# Tuning a nanobody against an Rrf2 family regulator

Target, an Rrf2 family transcriptional regulator from the Microgenomates group: MFRLSQKADYGLMLLSSLARSKKLIPISAIAQKNQISPKFLSQVANELKKAGILSSKEGISGGYTLARESDEIKLLDVLKVLEGDLIEGKCFEEGHECTCGAGEMWQQMKKQMEATLGKKTVADLVGAKGVDGE

Starting nanobody: EVQLQASGGGLVQAGGSLRLSCAASRSSSFIYLRGWYRQAPGKQRELVASITLYDDTEYPDSVKGRFAISRDNAENTVYLQMNSLKPEDTAVYYCNTYVAGRGDFWGQGTQVTVSS

Predicted structure:
């Protein structure tokens, strides 16, 4: 039932790639390495830049980098920017009265999912073992 | 659907101040209020102030030091404090929001007129 979109999947891959490198990386290089449309990846990167997750530099030597430390970028924020709310339905809309009896359960599931993702950062994508000889 | 309501415009003399506000009325989707744009007659819409998810702000040189953007996430509202207004600030001011998966949206603008 729950699945990440292609946009979210590529966004997380992009952030992992940038977190491993301390240098500006052109989108074309990341797209080529992962066999992804450069246009699509550029759209994802621009959404993340507008949110303040990424920074960019224009020009021939330009590219993208994280706008802040990888442990300061919550994965929940990334997914909300790219996917929106992870659980949606009429029971979450203001003014809607849930009559089915499942509304409280959905609110609890959403809260738990957001609490779990709120504990994870971009640093967790690259792991604490980035020194294992790579 | 996303509805944006910008308000607070009006007629003001040069050197005066105005505070614009913009509230997003949609309740269930992730909405990220992003900033303010303006458009004078016969000109293209231009950025006036932006704010990121982390409260980083950006202003063009034409308004830097005179305008200040802020956001109230609990009220789903973004504000623009405009000080030391000049006649060249006369324009329709639009707030802008991002809706995940759908892109940028602009509401109805509010007119700001600065007389000399």
């Amino acid at each position: 039932m729950f699945r990440l979109s292609q946009k979210a999947d590529y966004g997380l891959m992009l952030l992992s790639s940038l977190a491993r490198s301390k240098k500006l990386i052109p989108i074309s290089a990341i797209a080529q390495k992962n066999q992804i449309s450069p246009k699509f990846l550029s759209q994802v990167a621009n959404e993340l830049k507008k949110a303040g997750i990424l920074s960019s530099k224009e020009g021939i030597s330009g590219g993208y980098t994280l706008a802040r430390e990888s442990d300061e970028i919550k994965l929940l924020d990334v997914l909300k920017v790219l996917e929106g709310d992870l659980i949606e339905g009429k029971c979450f809309e203001e003014g809607h009265e849930c009559t089915c009896g499942a509304g409280e359960m959905w609110q609890q599931m959403k809260k738990q999912m957001e609490a779990t993702l709120g504990k994870k950062t971009v640093a967790d994508l690259v792991g604490a073992k980035g020194v294992d000889g790579e | 659907e996303v509805q944006l309501q910008a308000s607070g415009g009006g007629l003001v003399q040069a050197g005066g101040s105005l505070r614009l506000s913009c509230a997003a009325s949609r309740s269930s989707s992730f909405i990220y209020l992003r900033g303010w744009y303006r458009q004078a007659p016969g000109k293209q819409r231009e950025l006036v102030a932006s704010i990121t998810l982390y409260d980083d702000t950006e202003y063009p040189d034409s308004v830097k030091g005179r305008f200040a953007i802020s956001r109230d996430n609990a009220e789903n509202t973004v504000y623009l404090q405009m000080n030391s207004l000049k006649p060249e600030d006369t324009a329709v001011y639009y707030c802008n929001t991002y809706v995940a998966g759908r892109g940028d949206f602009w509401g109805q603008g509010t007119q700001v007129t600065v007389s000399s």

The site centres on target residues E47 to I53 and D77 to D85, both partly helical, plus R68 in a loop. All three nanobody CDRs touch it. Numbering is sequential along each chain, not by an antibody scheme.

Every structure and binding verdict here comes from prediction rather than measurement. Each design is compared with the baseline, the best design so far.

## 1. Y32K

Binder Y32, in CDR1, rests against target A51. With lysine in its place, the predicted effect on binding is strongly unfavorable. No reliable pose emerges, so there are no new contacts to read. A flexible, charged side chain is probably a poor substitute for a ring covering a methyl group.

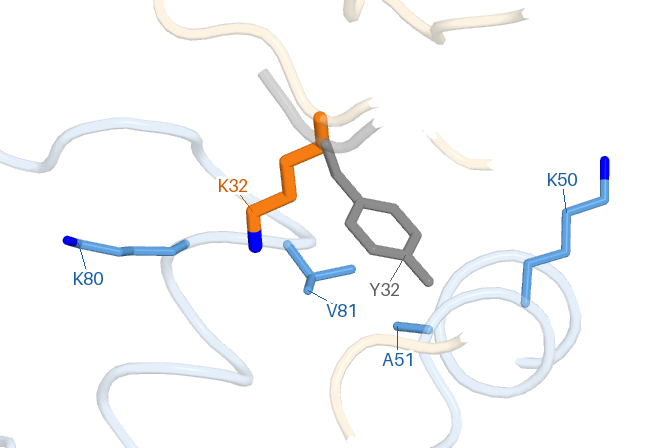
Y32K laid onto the earlier pose near target K50, A51, K80 and V81, with the old side chain gray, the new one orange and target residues blue. The close-ups each come from a single predicted structure, whose polar contacts are dashed; some don't hold up in repeat predictions, and the text doesn't count them.

## 2. S28M

S28 in CDR1 only grazes target D85 and E93. The methionine mutant is classed as neutral for predicted affinity. M28 reaches target G89 and E93, but this extra loop contact apparently adds little, and serine stays.

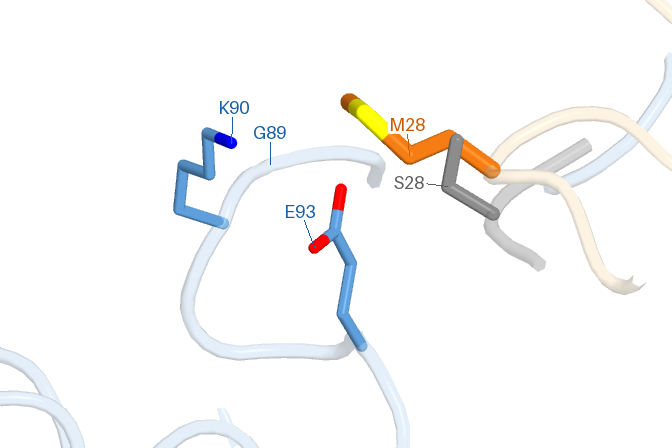
S28M beside target G89, K90 and E93.

## 3. F30Y

Binder F30 lies against target K80, V81 and G84. For the F30Y variant, predicted affinity holds steady. Tyrosine keeps K80 and G84 and trades V81 for D85, suggesting that either ring serves and the hydroxyl brings no net benefit. The baseline is unchanged.

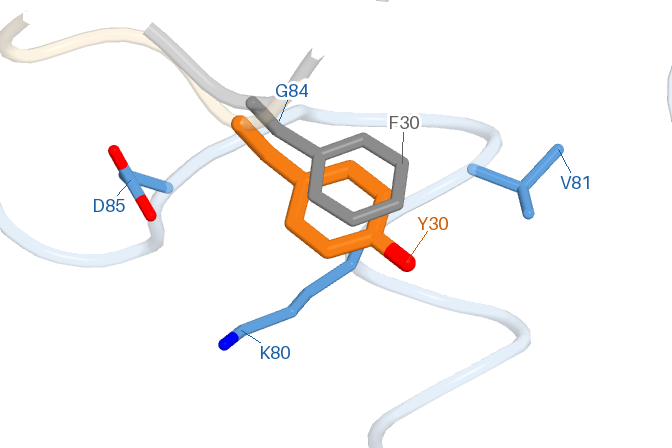
F30Y with target K80, V81, G84 and D85.

## 4. S27D + D104A

Binder S27 has no stable contact, while D104 in CDR3 forms a salt bridge with target K50. Modelled against the target, the double variant loses affinity and is dropped. Neither new residue holds a contact. The cost could come from adding a charge in CDR1 or removing one in CDR3, and this design cannot separate the two.

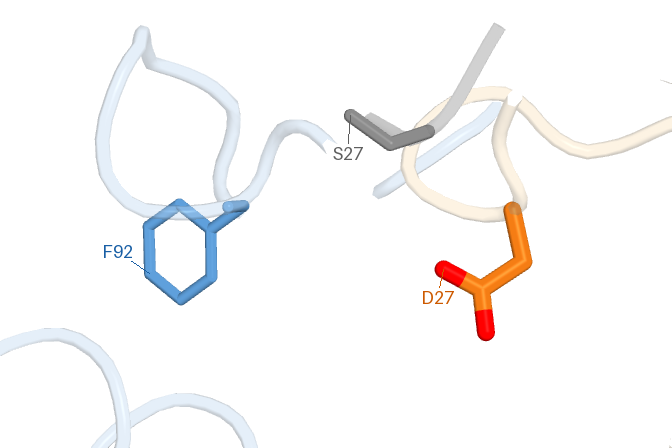
S27D near target F92, with the old binder laid onto the new pose.

## 5. S27T

Here the binder changes only at S27, which has no lasting partner, and its computed affinity stays level. Threonine finds no partner either, so swapping one small hydroxyl side chain for another probably goes unnoticed. Serine is retained.

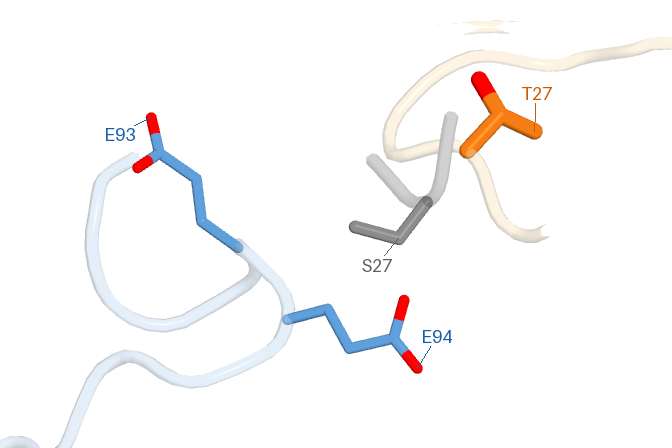
S27T near target E93 and E94.

## 6. Y98N

Y98 in CDR3 leans on target E47 and hydrogen-bonds to both E47 and the V81 backbone. The predicted call on Y98N is unfavorable, so tyrosine stays. The variant cannot be placed with confidence. Asparagine is plausibly too short to reproduce the ring's reach and packing.

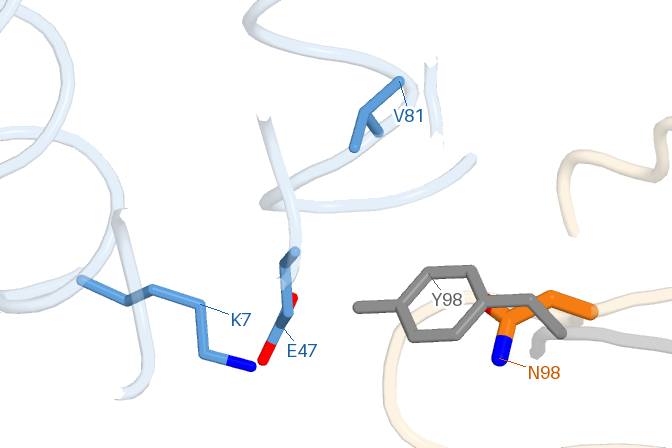
Y98N with target K7, E47 and V81.

## 7. F30P

Proline replaces the CDR1 ring that covers target K80, V81 and G84. The prediction classes this mutant as affinity-reducing, and it is set aside. P30 touches only target G84 and D85, and binder Y32 loses its contact with target A51. Since tyrosine is tolerated, the likely problem is losing the aromatic ring, perhaps compounded by proline's constraint on the backbone.

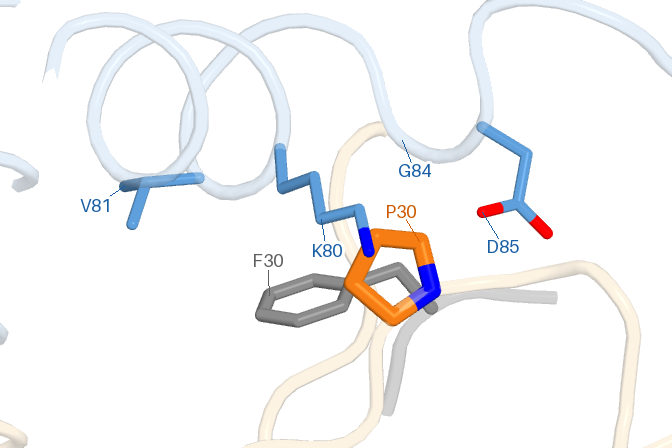
F30P with target K80, V81, G84 and D85.

## 8. S29N

Binder S29 brushes target D85 and E88. With asparagine here, expected affinity is about the same, and the baseline stands. N29 makes no persistent contact, which suggests that serine's light touches contribute little.

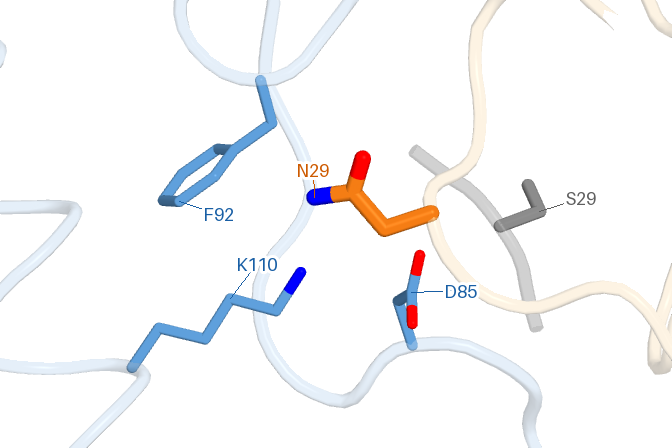
S29N near target D85, F92 and K110, with the old binder laid onto the new pose.

## 9. Y54W

Y54 in CDR2 nestles against target G52, I53 and R68. Modelling Y54W gives a large loss in affinity, so it is discarded. No trustworthy pose is available to explain why. My guess is that the bulkier indole does not fit where tyrosine does, though the missing hydroxyl could also matter.

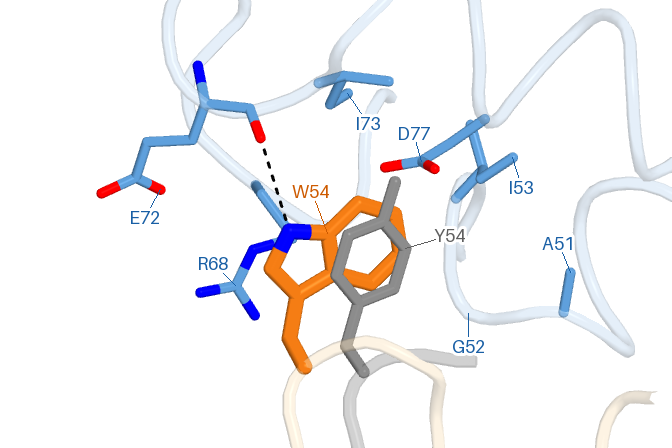
Y54W among target residues including G52, I53, R68 and D77.

## 10. S29H

Histidine replaces binder S29, with its faint contacts to target D85 and E88, and predicted affinity is essentially unchanged. H29 does not settle on the target, and binder Y98 loses its hydrogen bond to target E47. That bond therefore looks dispensable. The starting sequence is still the baseline.

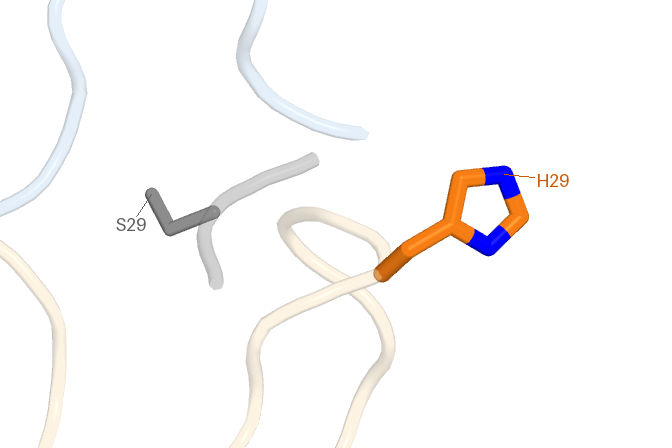
S29H with the old binder laid onto the new pose and no target residue close enough to draw.

## 11. A100G

A100 in CDR3 sits against target E83. When A100G is evaluated, the predicted call is favorable, and it becomes the baseline. G100 only skims target K80, V81, E83 and G84, but its neighbour G101 gains a backbone-to-backbone hydrogen bond with target V81. Meanwhile, binder Y98 stops packing against target E47. Removing the methyl probably gives the loop the room or flexibility to pair its backbone with the target's.

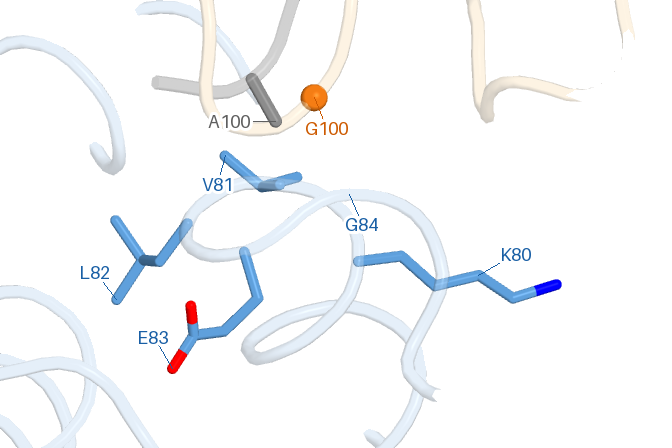
A100G beside target K80 through G84.

## 12. T52N

T52 in CDR2 contacts target A51 and G52. The asparagine mutant is predicted to be affinity-enhancing and is carried forward with A100G. N52 touches the same residues, so the contacts do not explain the gain. An amide without threonine's beta branch may simply suit this spot better.

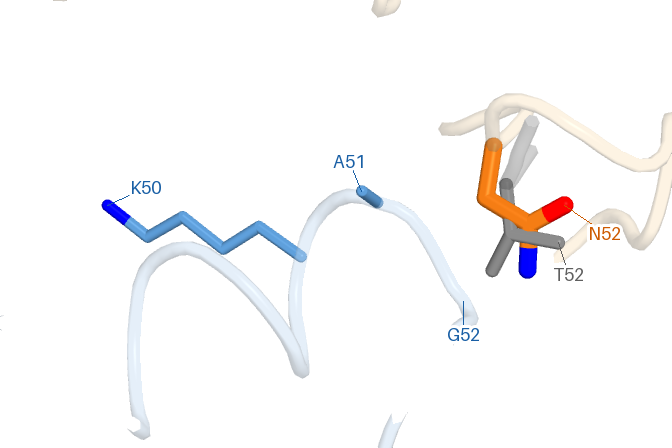
T52N with target K50, A51 and G52.

## 13. G101W

Binder G101 makes the backbone hydrogen bond to target V81. For the G101W variant, computed affinity declines sharply, so glycine stays. Tryptophan makes only glancing contact with target L82, E83, G84 and E88. The hydrogen bond is gone, as is the packing of binder L53 against target D77. The bulky ring likely prevents the close approach that glycine allows.

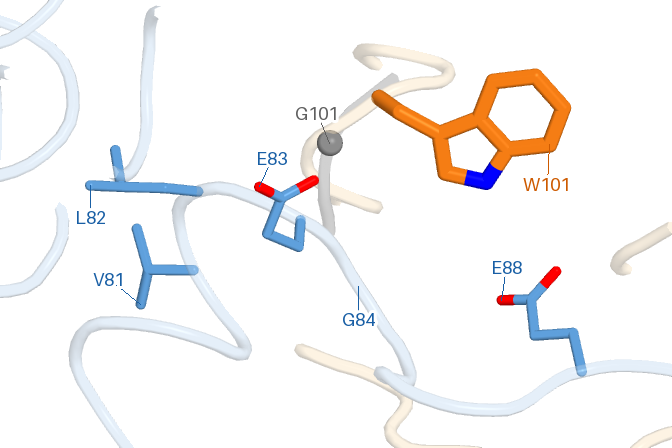
G101W beside target V81 through G84 and E88.

## 14. S29Y + D104E

In the baseline, binder S29 just reaches target D85, and binder D104 pairs with target K50. This variant shows a predicted gain in affinity, and both changes are kept. Neither Y29 nor E104 has a stable target contact, so the interface offers no clear explanation and neither change can take the credit alone. The K50 salt bridge does appear to be optional in this background.

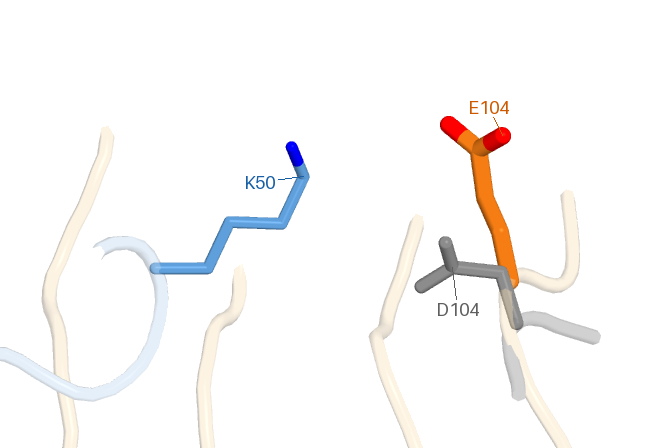
D104E with target K50.

## 15. G100A

Binder G100 lightly touches target K80, V81, E83 and G84. Alanine is restored there, and predicted affinity falls, so the baseline keeps glycine. A100 now presses against target V81, where its methyl may hinder the loop's fit. This agrees with design 11: glycine is preferred in both backgrounds.

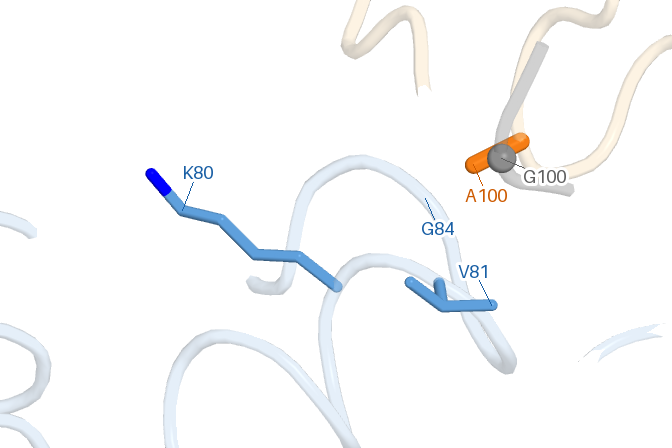
G100A with target K80, V81 and G84.

## The resulting binder and what the target wants

The best overall is design 14, carrying S29Y + T52N + A100G + D104E. It is predicted to bind far better than the start, with a confidently modelled interface.

Final sequence: EVQLQASGGGLVQAGGSLRLSCAASRSSYFIYLRGWYRQAPGKQRELVASINLYDDTEYPDSVKGRFAISRDNAENTVYLQMNSLKPEDTAVYYCNTYVGGRGEFWGQGTQVTVSS

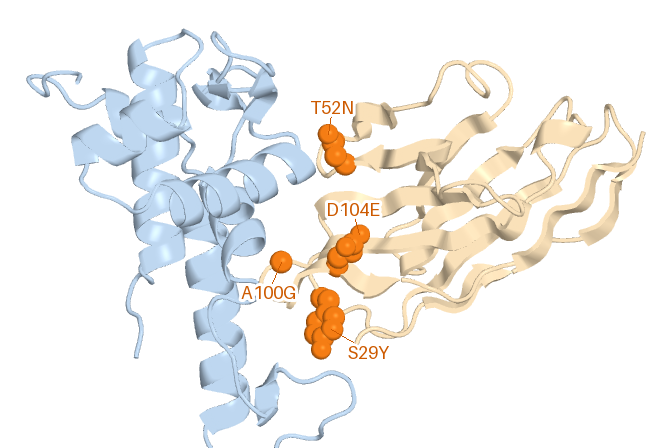
The whole final complex, with the target pale blue, the binder pale orange and side chains that differ from the start as orange spheres.

The predictions favor aromatic side chains over the target's helical surface. In the final model, binder F30 covers target D77, K80 and V81, binder Y32 covers target K50, A51 and V81, and binder L33 and Y98 lie against target K50. Tyrosine also appears acceptable at binder position 30.

In CDR2, they favor asparagine at 52 and tyrosine at 54, the latter fitted against target A51 through I53 and R68. The backbone hydrogen bond from binder L53 to target A51 and the salt bridge from binder D56 to target R68 appear in both the starting and final models, though neither is tested directly.

In CDR3, they favor glycine at 100 and 101, probably to let the loop lie close to the target. Y29 and E104 are supported only as a pair, and the single changes tried at binder positions 27 to 29 make little difference.

The changes they argue against are proline at 30, lysine at 32, asparagine at 98, the S27D + D104A pair, and extra bulk at 54, 100 or 101.